# Fitting a minibinder around F95 of an elongation factor G-binding protein

F95, the only aromatic residue in the target site, lay on a strand within reach of two binder helices. The target was the C-terminal treble-clef zinc-finger domain of an elongation factor G-binding protein from the Terrabacteria group. All structures were modelled, so every binding effect described here is a prediction, not a measurement.

Target sequence: MLPISEKTIRTSFVNASRKETGDLTLPADFETLDWDALDYLGWRDPKIGRRAYAVVPTLEGELVGILFRQAEASPRSRAQCSWCQDVKLPNDVVFYSAKRSGKAGRNSNTVGTLVCQDFQCSRNVRKTPPLAYEGYDVEAARLRRIEDLQLRAASFAAEV

Starting binder, 93 residues: DEQRNLLLGSIAYTAQVILETDPDDEEMVRAAMGHLPKLSAQAAREYNLGEPFRRRLKRFRERVARLYRERGGRKPSAEALEELSAEANRLIN

Backbone model:
């Protein structure tokens, strides 16, 4: 994704109050992010427990900021991320909930998803895919996984 | 196979969120209850799991909702969670 400023991040949120976006702490590695390797920006708040954020590009190039809350339940079973859908389960996946924007959010309408706990999705889809058989195009499969991640994250953002 | 195990894990954890979440956190529970139908749609689209699986998943969701209503604001027992896990395993077979 293209680099985005702190101001752009704080003004992108569709489901957060001005106080919540003001209390937001940026990722610890914000100044060293490899933006070209990211399909979206996601991080856990370093100061506020069970609070997390994603800034997701739409297909139209707009940014949708999403405030998440992590479920308190510790996983008894390993889950697949709904966004990257990595089959090797390379990292912990947790349930994140988000209030929907506008009048739906005022009626306590929420959506949720299973996502990599530390939002490792872009790293996961860029790993070399498992080889199949003769004629398998490893690079095309990797590019398809990247595109699918972008579409799934944007699809969830559209529900918020 | 691998796809079944991934789906079972996701279903089981989502059900765990529904049943173990603080009763005052109705928003988290509603979000998790809404996610289970999405797992069914994912199975139909991406894992080629057919109508028999979707029917079993629907019954599983109904059982989870029933257990949630019946728990009376308490966390489920370890035994109830084990029974739920066994039910999840039967979704594929």
């Amino acid at each position: 994704m293209l680099p985005i400023s702190e101001k752009t991040i704080r003004t992108s949120f569709v489901n957060a109050s001005r106080k919540e976006t003001g209390d937001l702490t940026l990722p610890a590695d914000f100044e060293t992010l490899d933006w070209d390797a990211l399909d979206y920006l996601g991080w856990r708040d370093p100061k506020i427990g069970r609070r997390a954020y994603a800034v997701v590009p739409t297909l139209e190039g707009e940014l949708v900021g999403i405030l998440f809350r992590q479920a308190e339940a510790s996983p008894r079973s390993r889950a697949q991320c709904s966004w990257c859908q990595d089959v090797k389960l390379p990292n912990d996946v947790v349930f994140y909930s988000a209030k929907r924007s506008g009048k739906a959010g005022r009626n306590s309408n929420t959506v949720g998803t299973l996502v990599c706990q530390d939002f490792q999705c872009s790293r996961n889809v860029r790993k070399t895919p498992p080889l199949a058989y003769e004629g398998y195009d490893v690079e095309a499969a990797r590019l398809r996984r990247i595109e699918d991640l972008q579409l799934r994250a944007a699809s969830f953002a559209a529900e918020v | 196979d691998e796809q079944r195990n991934l789906l079972l894990g996701s279903i089981a954890y989502t059900a765990q969120v529904i049943l173990e979440t603080d009763p005052d956190d109705e928003e988290m529970v509603r979000a998790a209850m809404g996610h289970l139908p999405k797992l069914s749609a994912q199975a139909a689209r991406e894992y080629n799991l057919g109508e028999p699986f979707r029917r079993r998943l629907k019954r599983f969701r109904e059982r989870v909702a029933r257990l949630y209503r019946e728990r009376g604001g308490r966390k489920p027992s370890a035994e109830a969670l084990e029974e739920l896990s066994a039910e999840a395993n039967r979704l594929i077979n």

Binder residues Y13 and V17 on helix 1, and M28, A31, A32 and H35 on helix 2, surrounded the target's F95. Helix 1 also followed the target loop around R76 and Q80. Substitutions always refer to the binder, and each variant was built on and compared with the current lead.

## The rim and the F95 surface

The first variant was Q3H/E27M/A78E. Q3 and A78 had no lasting contacts, while E27 hydrogen-bonded to the target's S108 and T110. Predicted binding was stronger, and this became the current lead. H3 hydrogen-bonded to target Q80, M27 lay against K99 and T110, and E78 formed a salt bridge with R76. The new polar links plausibly helped, though no substitution was isolated.

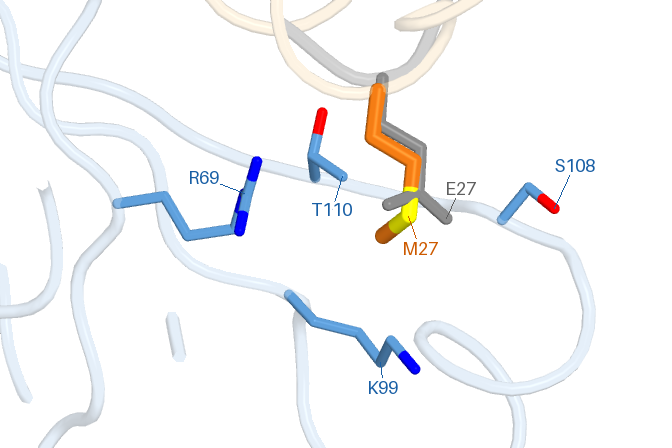
E27M near target R69, K99, S108 and T110, with the old side chain gray, the new one orange and target residues blue. Only one of the repeated predictions is pictured each time, with dashes for its possible hydrogen bonds; the text goes by what most predictions agree on, which may be fewer bonds.

In E2M/A32Y/L81Y, the outgoing E2 had grazed target V87, A32 had rested on F95, and L81 on R76. The variant ranked far worse. Y32 additionally reached target A71, Y81 stayed on R76 and M2 found no partner, while H3 and Y13 each lost a hydrogen bond. A bulky ring at 32 may have shifted the fit.

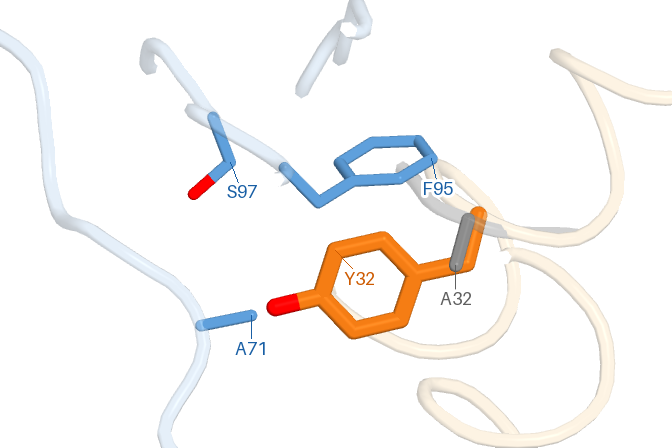
A32Y beside target A71, F95 and S97.

E2D/V17M/M27L altered E2 again, along with V17, which touched target A71 and F95, and M27, on K99 and T110. The modelled interface deteriorated. D2 was unengaged, and L27 exchanged target K99 for S108. M17 extended to target A73 as Y13 lost its hold there, suggesting that the longer side chain crowded its neighbour.

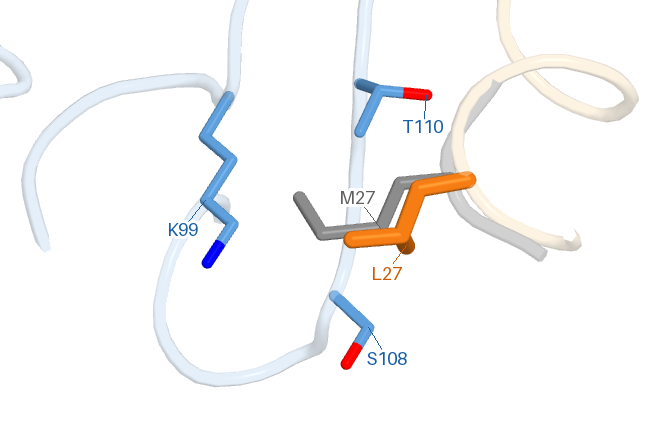
M27L with target K99, S108 and T110.

## Along the R76–Q80 loop

Next came S10L/M27T/R30H/K38E. S10 had hydrogen-bonded to the target's Q80 backbone, M27 touched K99 and T110, R30 brushed S108 and T110, and K38 paired with E159. Predicted binding was much weaker. L10 gained packing on target A79, Q80 and L114 but lacked serine's hydroxyl, and T27 kept only T110. H30 and E38 had no stable partners. The lost hydrogen bond and the reversed charge near target E159 were both plausible causes.

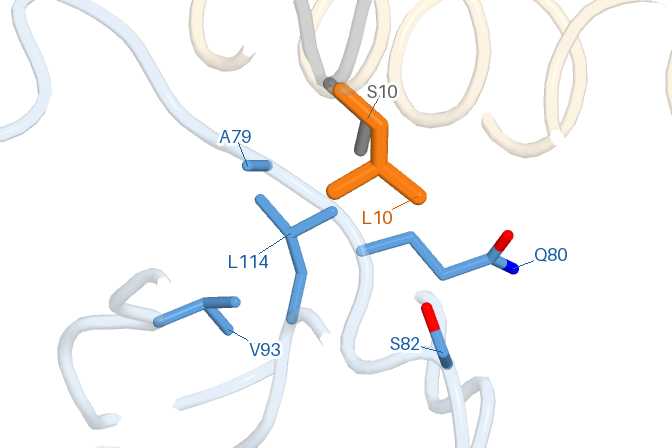
S10L among target A79, Q80, S82, V93 and L114.

H3Q/L6R/A32L/E78D involved H3's bond to target Q80, L6's seat among R78, Q80, V87 and L89, A32's contact with F95 and E78's bridge to R76. It was expected to reduce affinity sharply. Q3 moved onto target V87, L32 remained on F95, and the shorter D78 lost the bridge. R6 bonded to the target's A79 backbone but brought positive charge close to R78, probably an unfavourable exchange.

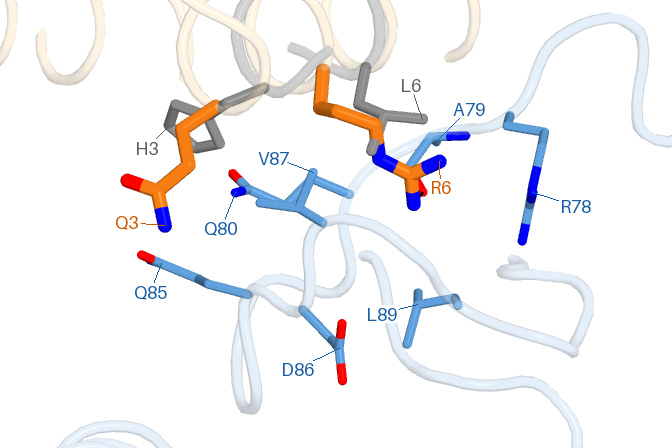
L6R and H3Q by target R78, A79, Q80, V87 and L89.

E2A/Q16E/F60R/E78R replaced the marginal E2, the non-contacting F60, E78 opposite target R76, and Q16, which bonded to the S74 and R76 backbone. This ranked far below the current lead. A2 and R60 made no lasting contacts, and E16 traded target S74 for S77. R78 on the binder now faced the target's R76, likely turning attraction into repulsion.

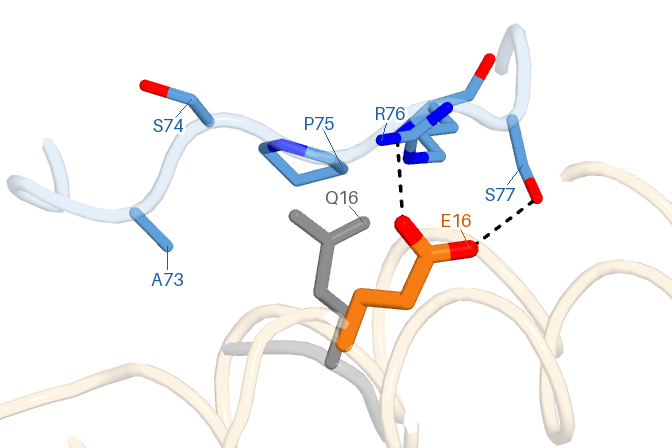
Q16E along target A73, S74, P75, R76 and S77.

## Helix 2 and the neighbouring contacts

A31R/A32T/H35F changed three residues touching target F95. A31 also met S97, T110 and V111, while H35 met T113 and L114 and bonded to the G112 backbone. The modelled interface deteriorated badly. T32 stayed on F95, and F35 kept histidine's packing without its hydrogen bond. R31 lost target S97 and T110, and V17 came off F95, hinting that arginine was too large for this spot.

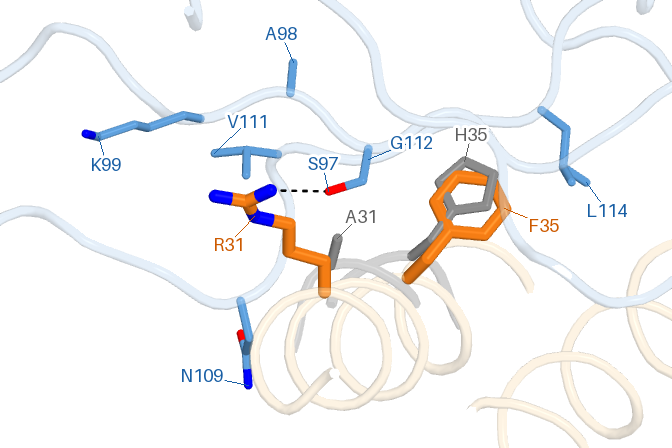
A31R and H35F near target S97, K99, V111, G112 and L114.

In M27E/H35F/N89H/I92M, M27 had lain on target K99 and T110, H35 had occupied the patch beside F95, and N89 and I92 had no steady partners. The variant ranked better and became the current lead. The restored E27 formed a salt bridge with target K99, and F35 covered F95, G112, T113 and L114. H89 only skimmed target S77, and M92 stayed free. Charge pairing or aromatic packing could have contributed. Either way, F35 alone seemed unlikely to explain the preceding variant's decline.

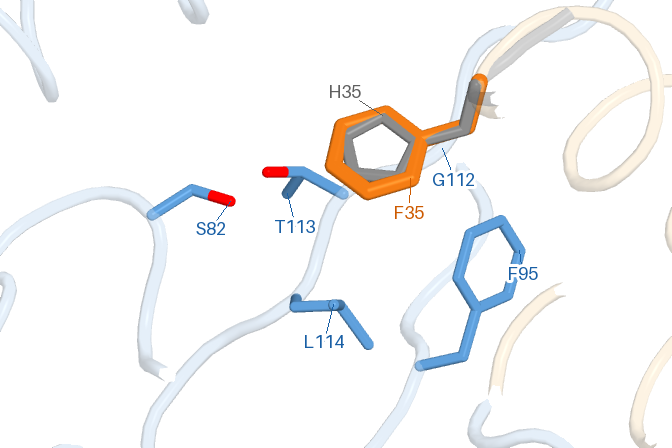
H35F against target F95, G112, T113 and L114.

E20R/L81S/H89L affected E20 and H89, in slight contact with target A73 and S77 respectively, and L81, which leaned on R76. Predicted binding was far weaker. No reliable pose emerged, so new contacts could not be assigned. Adding positive charge near target R76 while removing its leucine support was one possible explanation.

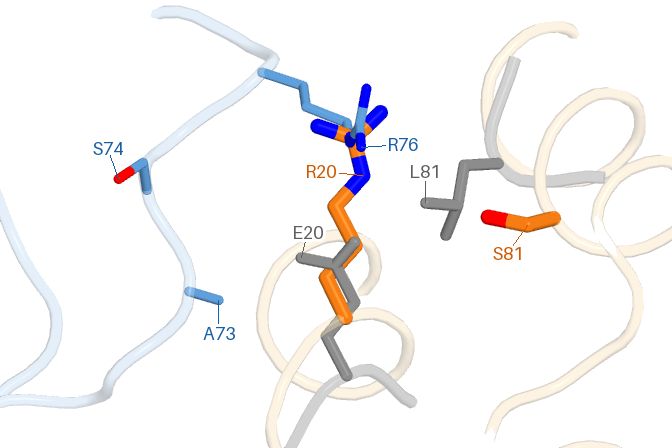
E20R and L81S, overlaid on the earlier design's pose, near target A73, S74 and R76.

H3Q/R4K/F35H/M92L exchanged H3, bonded to target Q80, and F35, beside F95, together with the non-contacting R4 and M92. The ranking hardly moved, and the current lead was kept. Q3 settled on target V87, H35 recovered its bond to G112, and K4 and L92 remained unengaged. Either ring apparently suited position 35, and the H3 hydrogen bond looked dispensable.

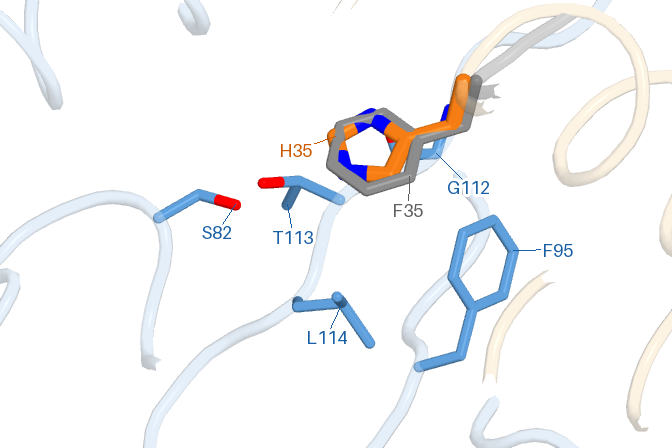
F35H beside target F95, G112, T113 and L114.

G9A/M28R/F35I altered G9, which grazed target S77, R78 and A79; M28, nestled among R69, A71, F95 and S97; and F35, also on F95. It ranked much worse. The binder could not be placed with confidence, leaving the cause open. Arginine at 28 might have been repelled by target R69, or the added methyl at 9 might have crowded the loop.

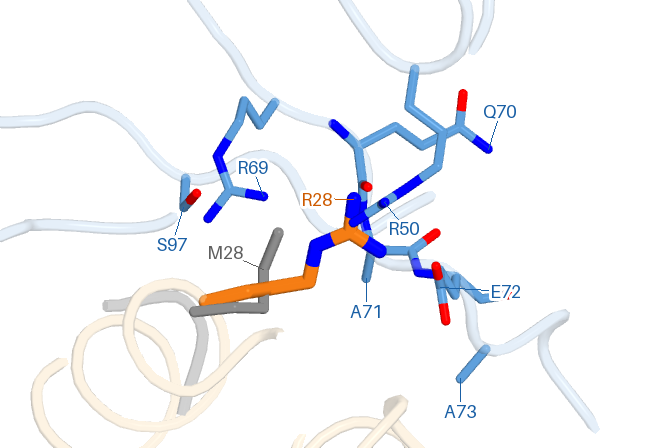
M28R, superimposed on the earlier design's pose, near target R50, R69, A71 and S97.

Before E2I/L6M/T14W/F35L, E2 brushed target V87, L6 lay on R78, Q80 and V87, T14 lightly met F95 and L114, and F35 spanned F95 and G112–L114. These substitutions were expected to reduce affinity. I2 took up target V87 as M6 left it, W14 found no steady partner, and L35 kept only F95 and L114. E27 also lost its salt bridge. Leucine may have covered the patch less well than a flat ring.

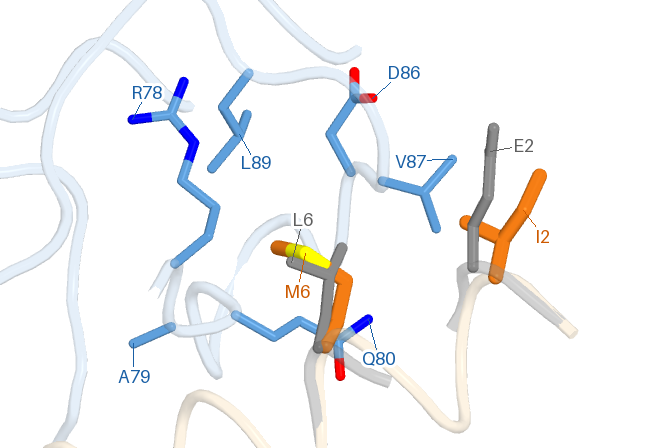
L6M and E2I near target R78, Q80, V87 and L89.

## Charged edges and outer positions

E2I/A32L/K38R/L81I changed residues facing target V87, F95, E159 and R76, respectively. Predicted binding weakened. All four replacements kept the same partners, including the salt bridge at 38, but H3 lost target Q80, L6 lost R78, and Y13 packed less against A73. As with other enlargements at 32, extra bulk may have displaced helix 1, though the contacts did not settle this.

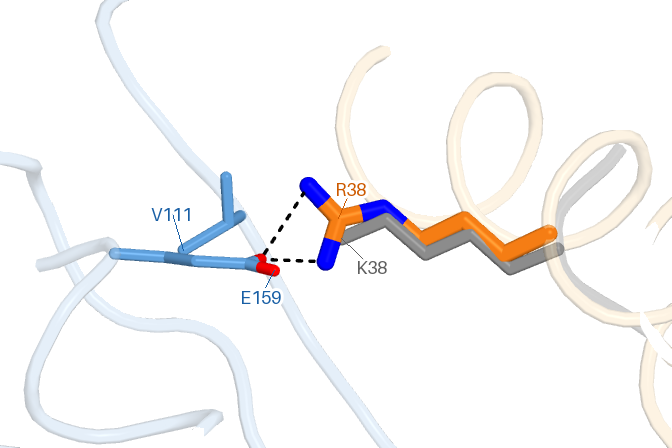
K38R with target V111 and E159.

L6N/D25E/E27G/F35H replaced L6 on target R78, Q80 and V87, D25 paired with R50 and R69, E27 paired with K99, and F35 beside F95. Expected affinity was essentially unchanged, so the current lead stayed. N6 and H35 bonded to the target backbone at V87 and G112. E25 kept both bridges despite approaching target E72, and G27 retained the backbone bond to T110. The bridge to K99 was apparently optional, or its loss was offset.

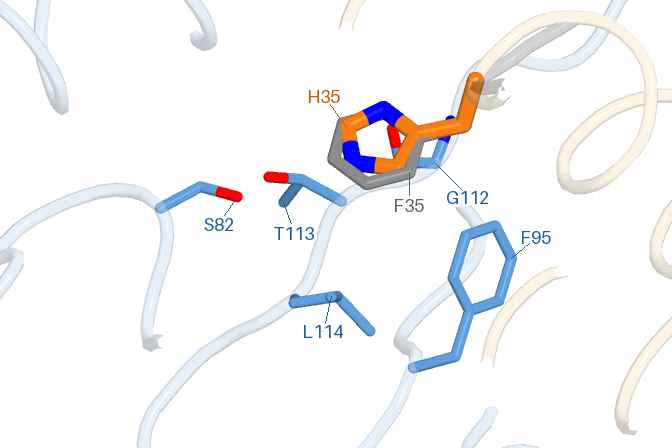
F35H with target S82, F95, G112, T113 and L114.

R4K/R69I/E83A/L84I involved only binder residues without steady target contacts. It ranked about level with the current lead and was not adopted. The replacements also stayed clear of the target, which probably explained the indifference.

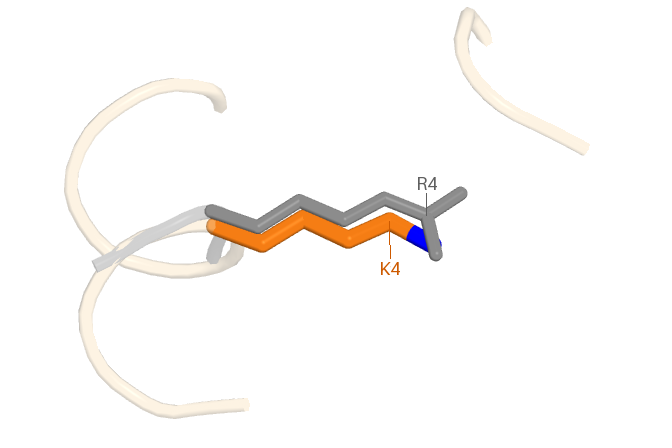
R4K, with no target residue close enough to be drawn.

## What the target wants

The best design overall came from the eighth variant and ranked better than the start, with a confidently predicted interface. It carried Q3H/H35F/A78E/N89H/I92M, with position 27 back at glutamate.

Its sequence: DEHRNLLLGSIAYTAQVILETDPDDEEMVRAAMGFLPKLSAQAAREYNLGEPFRRRLKRFRERVARLYRERGGRKPSEEALEELSAEAHRLMN

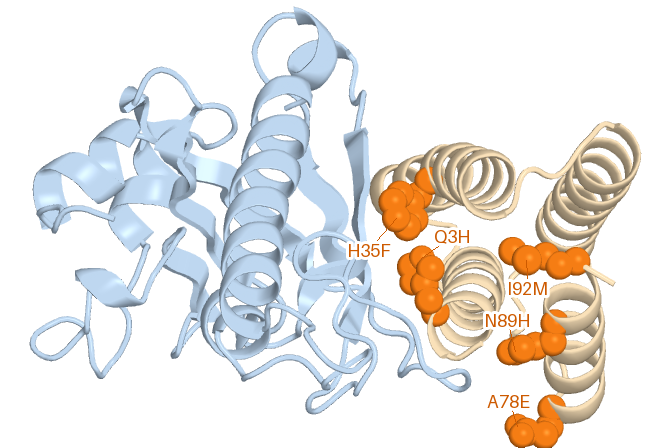
The whole final complex, with the target pale blue, the binder pale orange and side chains differing from the start as orange spheres.

Because substitutions always came in groups, these preferences remain inferences. The predictions favor a snug collar around target F95: binder V17 and M28, small residues at 31 and 32, and a ring at 35, either phenylalanine or histidine. Binder Y13, never varied, supplied both packing and hydrogen bonds to the target backbone, while S10 and Q16 added polar anchors along the loop.

At the edges, they favor complementary charge: an acid at binder position 25 for target R50 and R69, E78 with L81 for target R76, and a basic residue at 38 for target E159. Binder positions 3 and 27 appeared more forgiving, and position 6 accepted leucine or asparagine. The predictions argue against extra bulk at 17, 31 or 32, a hydrophobic replacement for S10, an acid at 38, and positive charge facing the target's R69, R76 or R78.